# A nanobody against a bacterial plasmid stabilization protein

The target, a bacterial plasmid stabilization protein: MYNLIVKKSVKKDIEDINRDDLQRIADNIRVLKFNPLPPGVKKIKKGKEFYYRLRQGNFRIGYRFDSTEKLIEIIYVRRRSERTYL

The starting nanobody, numbered sequentially rather than by an antibody scheme: QVQLQESGGGLVQAGGSLRLSCAASGNTDDIYLMGWYRQAPGKERELVASITIFGETTYADSVKGRFTISRDNAKNTVYLQMNSLKPEDTAVYYCAAQVLREGGILSPEVESMDYWGQGTQVTVSS

Computed backbone of the complex, before any changes:
Amino acid sequence: MYNLIVKKSVKKDIEDINRDDLQRIADNIRVLKFNPLPPGVKKIKKGKEFYYRLRQGNFRIGYRFDSTEKLIEIIYVRRRSERTYL
Amino acid sequence: QVQLQESGGGLVQAGGSLRLSCAASGNTDDIYLMGWYRQAPGKERELVASITIFGETTYADSVKGRFTISRDNAKNTVYLQMNSLKPEDTAVYYCAAQVLREGGILSPEVESMDYWGQGTQVTVSS
Repeated sequence: MYNLIVKKSVKKDIEDINRDDLQRIADNIRVLKFNPLPPGVKKIKKGKEFYYRLRQGNFRIGYRFDSTEKLIEIIYVRRRSERTYL
Repeated sequence: QVQLQESGGGLVQAGGSLRLSCAASGNTDDIYLMGWYRQAPGKERELVASITIFGETTYADSVKGRFTISRDNAKNTVYLQMNSLKPEDTAVYYCAAQVLREGGILSPEVESMDYWGQGTQVTVSS
């Protein structure tokens, strides 16, 4: 099972999320801790680095993982409707 | 610097309920996990329940279905609702908090906690 690391900015990402959606996010993170590559995950390239994006419901969770150290780093949590893409 | 203040402990008969509260004050912006721990006489301090900033919870097997941890992020306060209490739940209950450090792992293990409250006694009589 993987251990969790969280970027400092994630606290702000989730502060306005209601309880039902937070529960959904918590469930997704629990799944990642057992299997960091569940079905439907996208690999996102950012310069020389990459991260993974899990989409379920109204949210995207950006993360990285290290299978040797058994670590998952949560990079961001965003709603699908947020204006950062198209 | 974080200060943790527990409240809500006391004496209750078996089958009863108590609600513990823990308020965090000071530099609380970096708190990413809070939890409840307990220590009975002659035993090691053990995890009871923990909660992350995501609302992800972890429970000891001995309390699953009877205890519920919750968090009010706006107030940096965690609660432990303790139902169907048993004499074996008698212990000093401690609130603890883990701050986020660069590269730090979020873990509910006793050894990973950065700050501890002074504890509140819970006594369950038969």

All structures and binding effects described here were computed, and however plausible they seem, none was measured.

## The strand edge and the hydrophobic patch

The first mutant carried p.Leu106Tyr in CDR3. Leu106 made a backbone-to-backbone hydrogen bond with target Leu4 and packed against Leu4 and Val6 on the same strand. The tyrosine form was predicted to perform worse than the parent sequence, here the starting design. No reliable pose emerged, but a large ring may fit poorly where the backbones approach so closely.

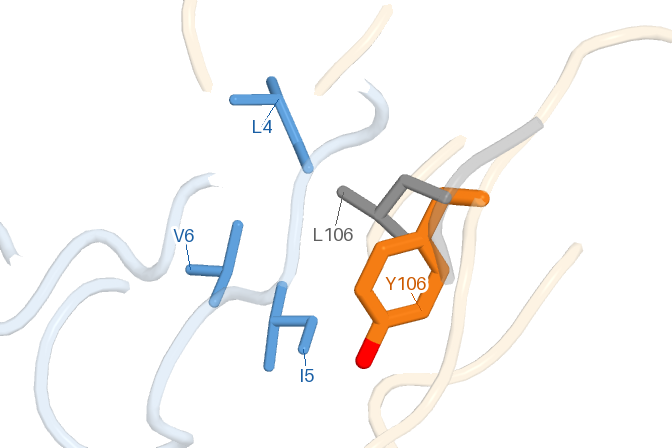
Binder p.Leu106Tyr beside target Leu4, Ile5 and Val6, with the old side chain gray, the new one orange and target residues blue. Only one of the repeated predictions is pictured each time, with dashes for its possible hydrogen bonds; the discussion ignores those that don't recur across predictions.

In CDR2, p.Thr57Tyr replaced a residue whose backbone hydrogen-bonded to target Arg30. Compared with the parent sequence, the predicted outcome was a wash. Tyr57 only grazed Arg30, suggesting that the original bond contributed little.

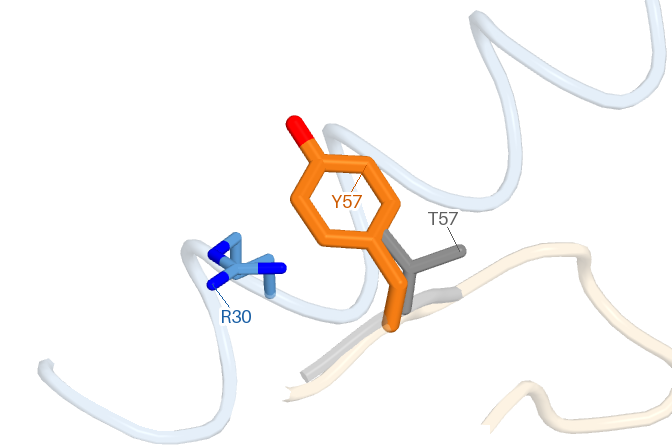
Binder p.Thr57Tyr near target Arg30.

The mutation p.Phe54Ala removed a CDR2 ring that lay against target Leu4, Val6, Val10, Ile14, Ile29 and Ile74. Afterward, the binder was predicted to hold the target far more loosely than the parent sequence did, and it could not be placed with confidence. A methyl group was probably too small to cover this hydrophobic patch.

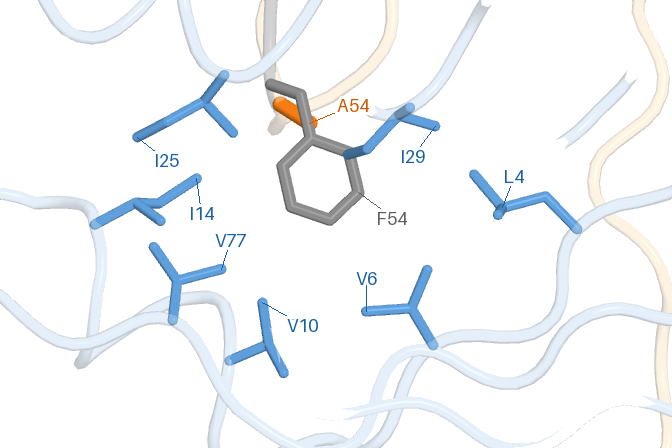
Binder p.Phe54Ala laid onto the parent's pose, among target residues including Leu4, Val6, Val10, Ile14 and Ile29.

With p.Leu106Arg, the leucine that rested on target Leu4 and Val6 gave way to a long, positive side chain. Predicted binding fell below that of the parent sequence. The model offered no dependable pose, though a charge would plausibly be unwelcome against those nonpolar neighbors.

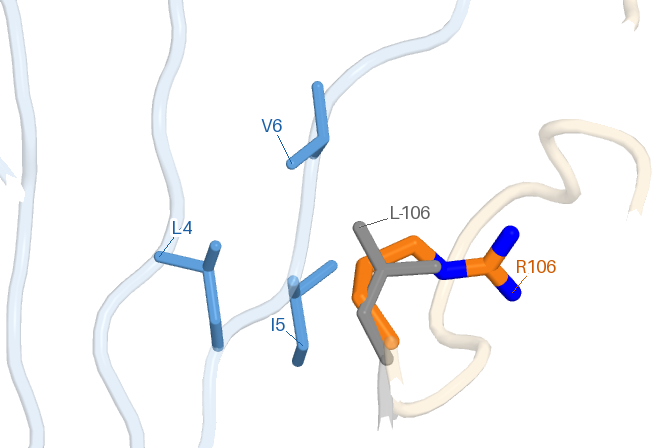
Binder p.Leu106Arg beside target Leu4, Ile5 and Val6.

## The helical face and its margins

One mutant combined p.Asp29Gln in CDR1 with p.Phe54Ile. The backbone of Asp29 had bonded to target Lys11, while Phe54 covered the hydrophobic patch. Together, the mutations left computed binding about where the parent sequence had it. Gln29 kept the backbone bond, Ile54 packed only on target Ile29, and binder Leu106 lost its packing on Leu4. A sizable aliphatic residue may therefore suffice at 54, although the pairing obscured each mutation's own effect.

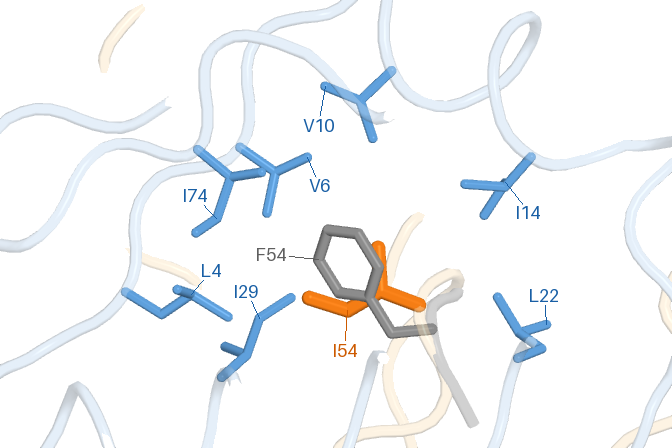
Binder p.Phe54Ile among target residues including Leu4, Val6, Val10, Ile14 and Ile29.

Next, p.Gly55Leu added a side chain at a CDR2 position that had only brushed target Ala26. This form was predicted to perform on a par with the parent sequence. Leu55 reached target Leu22, but binder Phe54 lost contact with Ile74, so one hydrophobic contact may simply have replaced another.

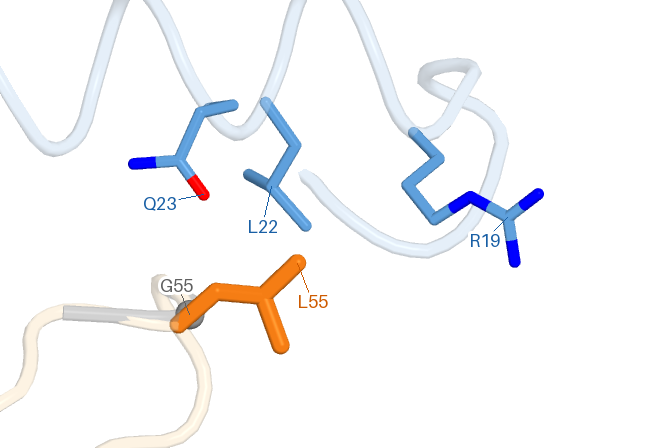
Binder p.Gly55Leu near target Arg19, Leu22 and Gln23.

The mutation p.Thr57Asp put a negative charge on the residue whose backbone bonded to target Arg30. The computed result was neither a gain nor a loss relative to the parent sequence. Asp57 formed a salt bridge with Arg30, while binder Leu106 slipped off Leu4. Exposed ion pairs often yield little because water competes for both partners, which may have applied here.

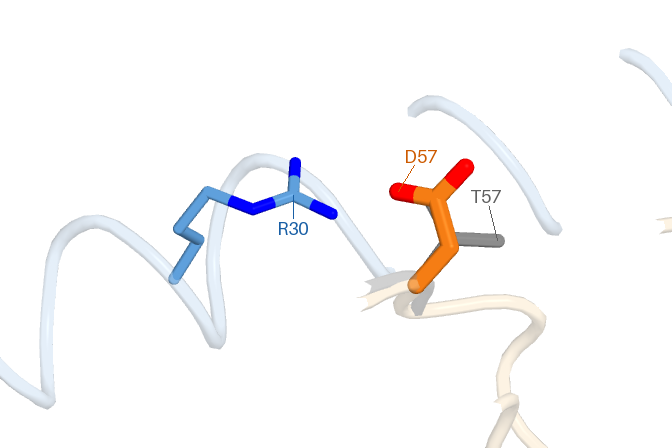
Binder p.Thr57Asp near target Arg30.

## CDR3 along the target strand

The mutation p.Ile105Val shortened a side chain that packed on target Asn3 and Leu71. The binder was then expected to hold on about as tightly as the parent sequence. Val105 kept Asn3 and exchanged Leu71 for Ile5, and binder Leu106 again lost its packing on Leu4. Either branched residue seemed adequate for this stretch of strand.

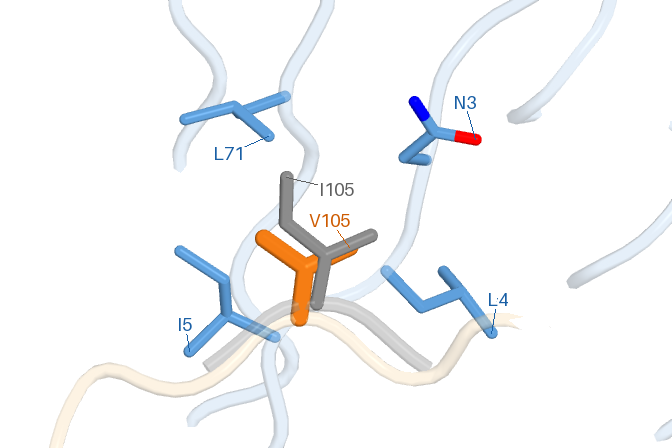
Binder p.Ile105Val beside target Asn3, Leu4, Ile5 and Leu71.

Another mutant paired p.Thr58Asp in CDR2 with p.Gly104Thr in CDR3. Thr58 had no stable target contact, and Gly104 only skimmed target Leu4 and Ile5. With both mutations in place, predicted binding stayed level with the parent sequence. Asp58 found no steady partner and Thr104 remained marginal, consistent with both lying outside the core interface.

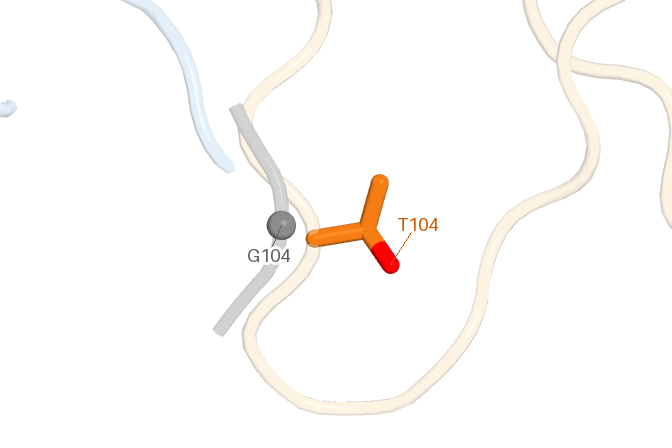
Binder p.Gly104Thr, with no target residue close enough to be drawn.

The mutation p.Leu100Ser placed a small polar residue where leucine had packed on target Val6 and Lys8. It strengthened predicted binding, and this mutant became the parent sequence. Ser100 hardly touched either residue, but binder Tyr32 now packed on Lys8, while Phe54 lost Ile74. Making room for Tyr32 may have helped in this background, although the contacts did not clearly explain the gain.

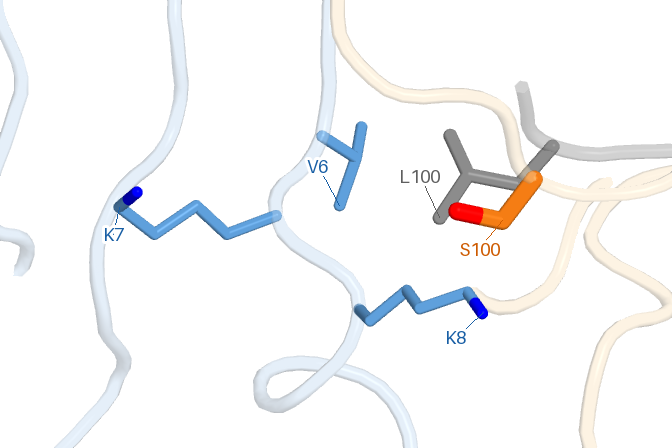
Binder p.Leu100Ser near target Val6, Lys7 and Lys8.

On the Ser100 background, p.Leu106Val shortened the residue that hydrogen-bonded to and packed on target Leu4. The valine form performed worse than the parent sequence in the prediction. Its backbone bond survived but its packing did not, suggesting that valine lacked the necessary reach in this setting.

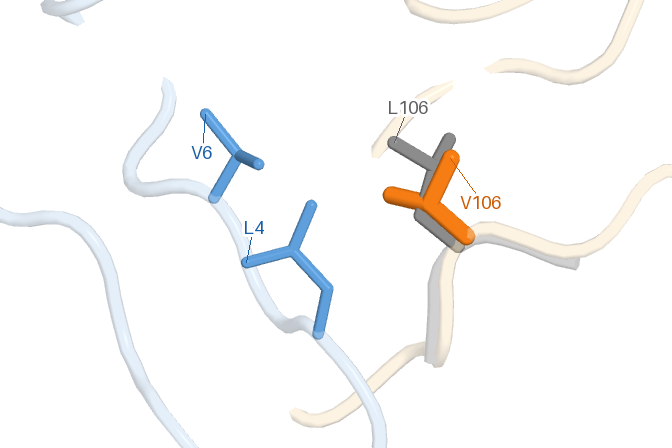
Binder p.Leu106Val beside target Leu4 and Val6.

The mutation p.Leu106Asp placed an acid at that same contact with target Leu4. Against the parent sequence, the modelled outcome was a loss. The pose shifted, with Asp106 packing on Asn3 and Leu4, bonding to the Leu4 backbone and forming a salt bridge with Lys33. Binder Asp29, Tyr32 and Glu56 gained packing on Lys8, Leu4 and Ala26, respectively. However, binder Asp30 lost its salt bridge to Lys8, Ile31 its backbone bond to Lys11, and Tyr32 its bond to the Lys8 backbone. The new contacts apparently failed to repay this disruption of CDR1.

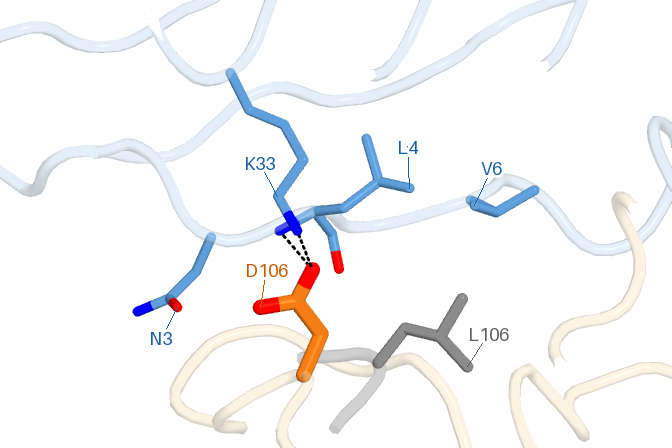
Binder p.Leu106Asp with target Asn3, Leu4, Val6 and Lys33.

The mutation p.Glu109Arg reversed the charge of a CDR3 residue with no persistent target contact. Afterward, the binder was predicted to hold on more tightly than the parent sequence, and the mutation was carried forward with Ser100. Arg109 had no persistent contact either, so the contacts left this gain unexplained.

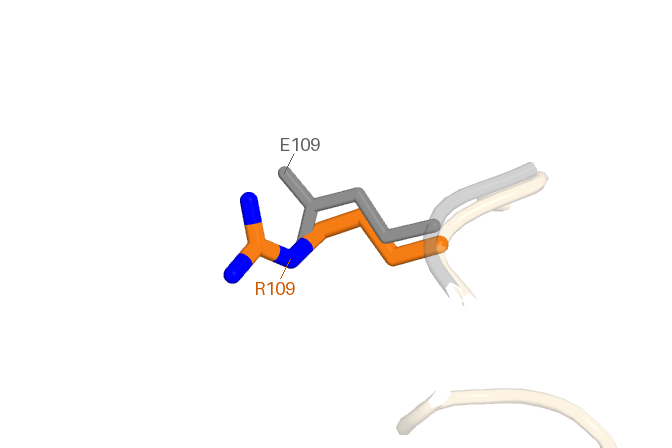
Binder p.Glu109Arg, with no target residue near enough to be shown.

## The CDR2 and CDR3 contacts around Leu4 and Lys7

In CDR2, p.Glu56Trp replaced a glutamate that had paired with target Lys33 at the start and with Arg30 in the current parent sequence. With tryptophan in place, predicted binding rose, and this mutant became the new parent. Trp56 packed on target Leu4, Ala26, Ile29 and Arg30. Its broad ring probably extended the hydrophobic interface enough to outweigh the lost salt bridge.

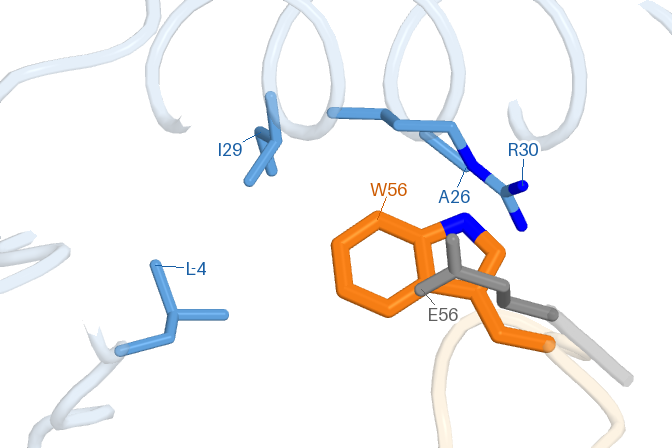
Binder p.Glu56Trp against target Leu4, Ala26, Ile29 and Arg30.

The mutation p.Leu106Val was then made alongside Ser100, Arg109 and Trp56, with Leu106 still bonding to and packing on target Leu4. It greatly weakened predicted binding relative to the parent sequence. No trustworthy pose remained to inspect, but the direction matched the earlier valine mutant, which also carried Ser100.

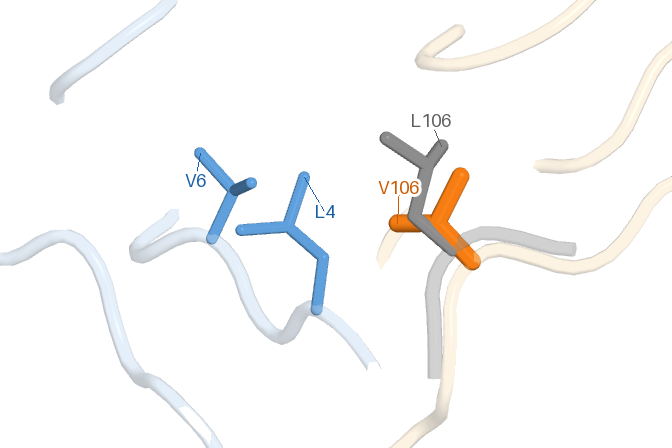
Binder p.Leu106Val near target Leu4 and Val6.

A double mutant combined p.Ser100Leu with p.Leu106Val. Ser100 had lightly touched target Val6, Lys7 and Lys8, while Leu106 held its bond and packing at Leu4. This form was predicted to outperform the parent sequence, and both mutations were kept. Leu100 packed on Val6 and Lys8 again, and Val106 retained both interactions with Leu4. Binder Asp30 gained packing on Lys8 and Phe54 on Ile25, while Tyr32 lost its Lys8 packing and its bonds to the Lys7 and Lys8 backbones.

Since valine alone had fared so poorly on this parent, the two positions appeared coupled, perhaps because Leu100 supported the loop against the strand. Leu100 was never restored alone on this background, so it remained unclear whether Val106 helped or was merely tolerated.

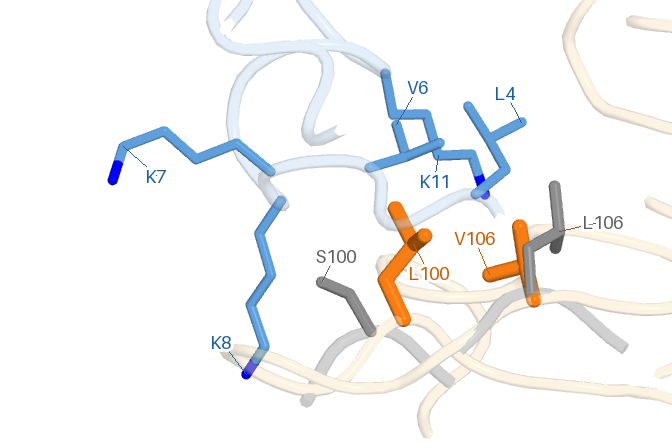
Binder p.Ser100Leu and p.Leu106Val with target Leu4, Val6, Lys7, Lys8 and Lys11.

The mutation p.Thr57Ile altered a residue that by now had no steady target contact. The predicted outcome was a wash against the parent sequence. Ile57 made no steady contact either, in keeping with the position's tolerance of tyrosine and aspartate.

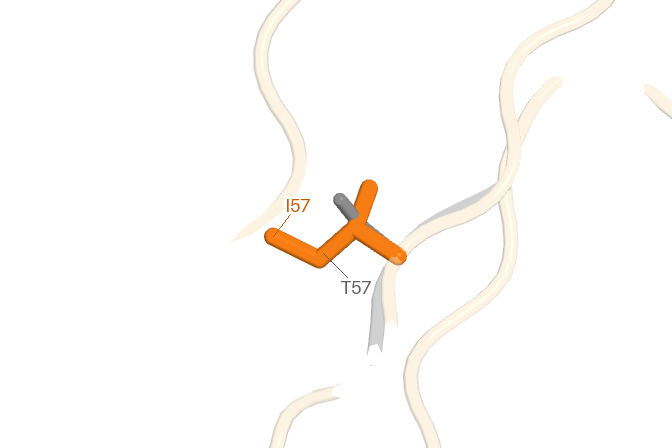
Binder p.Thr57Ile, with no target residue close enough to appear.

The mutation p.Glu102Gly removed a CDR3 carboxylate that formed a salt bridge with target Lys7 while lying near the like-charged Glu73. The binder was then predicted to hold on far more loosely than the parent sequence, and no credible pose was found. Losing the salt bridge, loosening the loop with glycine, or both probably outweighed any relief from repulsion.

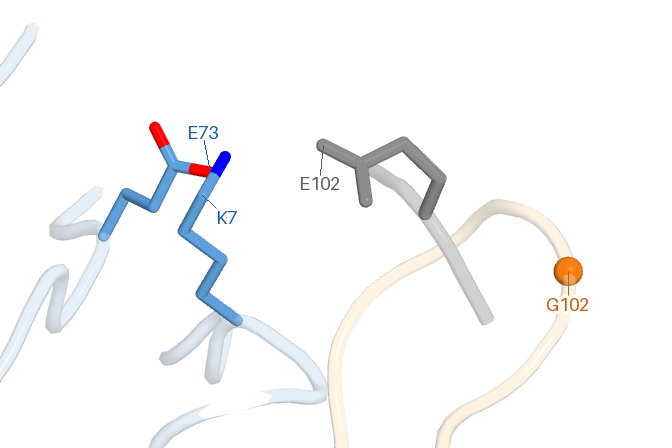
Binder p.Glu102Gly laid onto the parent's pose, near target Lys7 and Glu73.

## The resulting design

The best design carried p.Glu56Trp, p.Leu106Val and p.Glu109Arg, with position 100 back at its original leucine. It was predicted to bind far better than the starting nanobody, and its interface was modelled with confidence.

Its sequence: QVQLQESGGGLVQAGGSLRLSCAASGNTDDIYLMGWYRQAPGKERELVASITIFGWTTYADSVKGRFTISRDNAKNTVYLQMNSLKPEDTAVYYCAAQVLREGGIVSPRVESMDYWGQGTQVTVSS

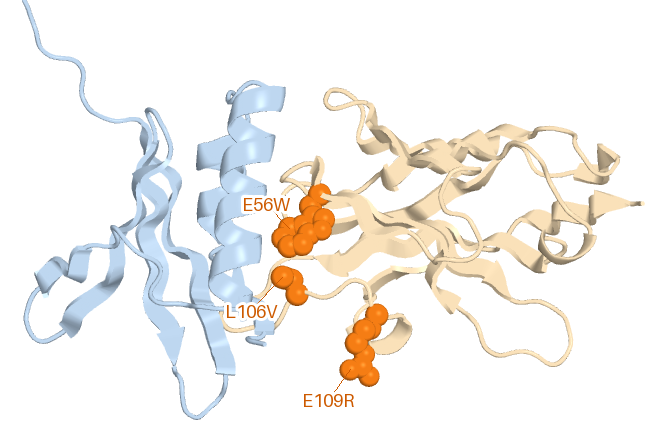
The whole final complex, with the target pale blue, the binder pale orange and side chains that differ from the start as orange spheres.

## What the target wants

The predictions favored hydrophobic cover of the target's helical face. Binder Phe54 finished against Val10, Ile14, Ile25 and Ile29, with Ile53 on Lys11 and Ile14. Position 54 appeared to need nonpolar bulk, and at 56 tryptophan was preferred to glutamate, ultimately resting on Arg30 and Lys33.

Along the strand, the favored designs kept the backbone bond from binder 106 to target Leu4, supported by aliphatic packing. Leucine suited 106, whereas valine worked only with Leu100 covering target Val6 and Lys8. Isoleucine or valine served at 105.

The polar contacts in the best model were binder Glu102 with target Lys7, binder Asp30 with Lys8, and the backbones of binder Thr28, Asp29 and Ile31 with Lys11. Arg109 was favored for no evident reason, while the changes tried at 55, 57, 58 and 104 made little difference. The predictions argued against alanine at 54, glycine at 102, tyrosine or a charge at 106, and valine at 106 combined with serine at 100.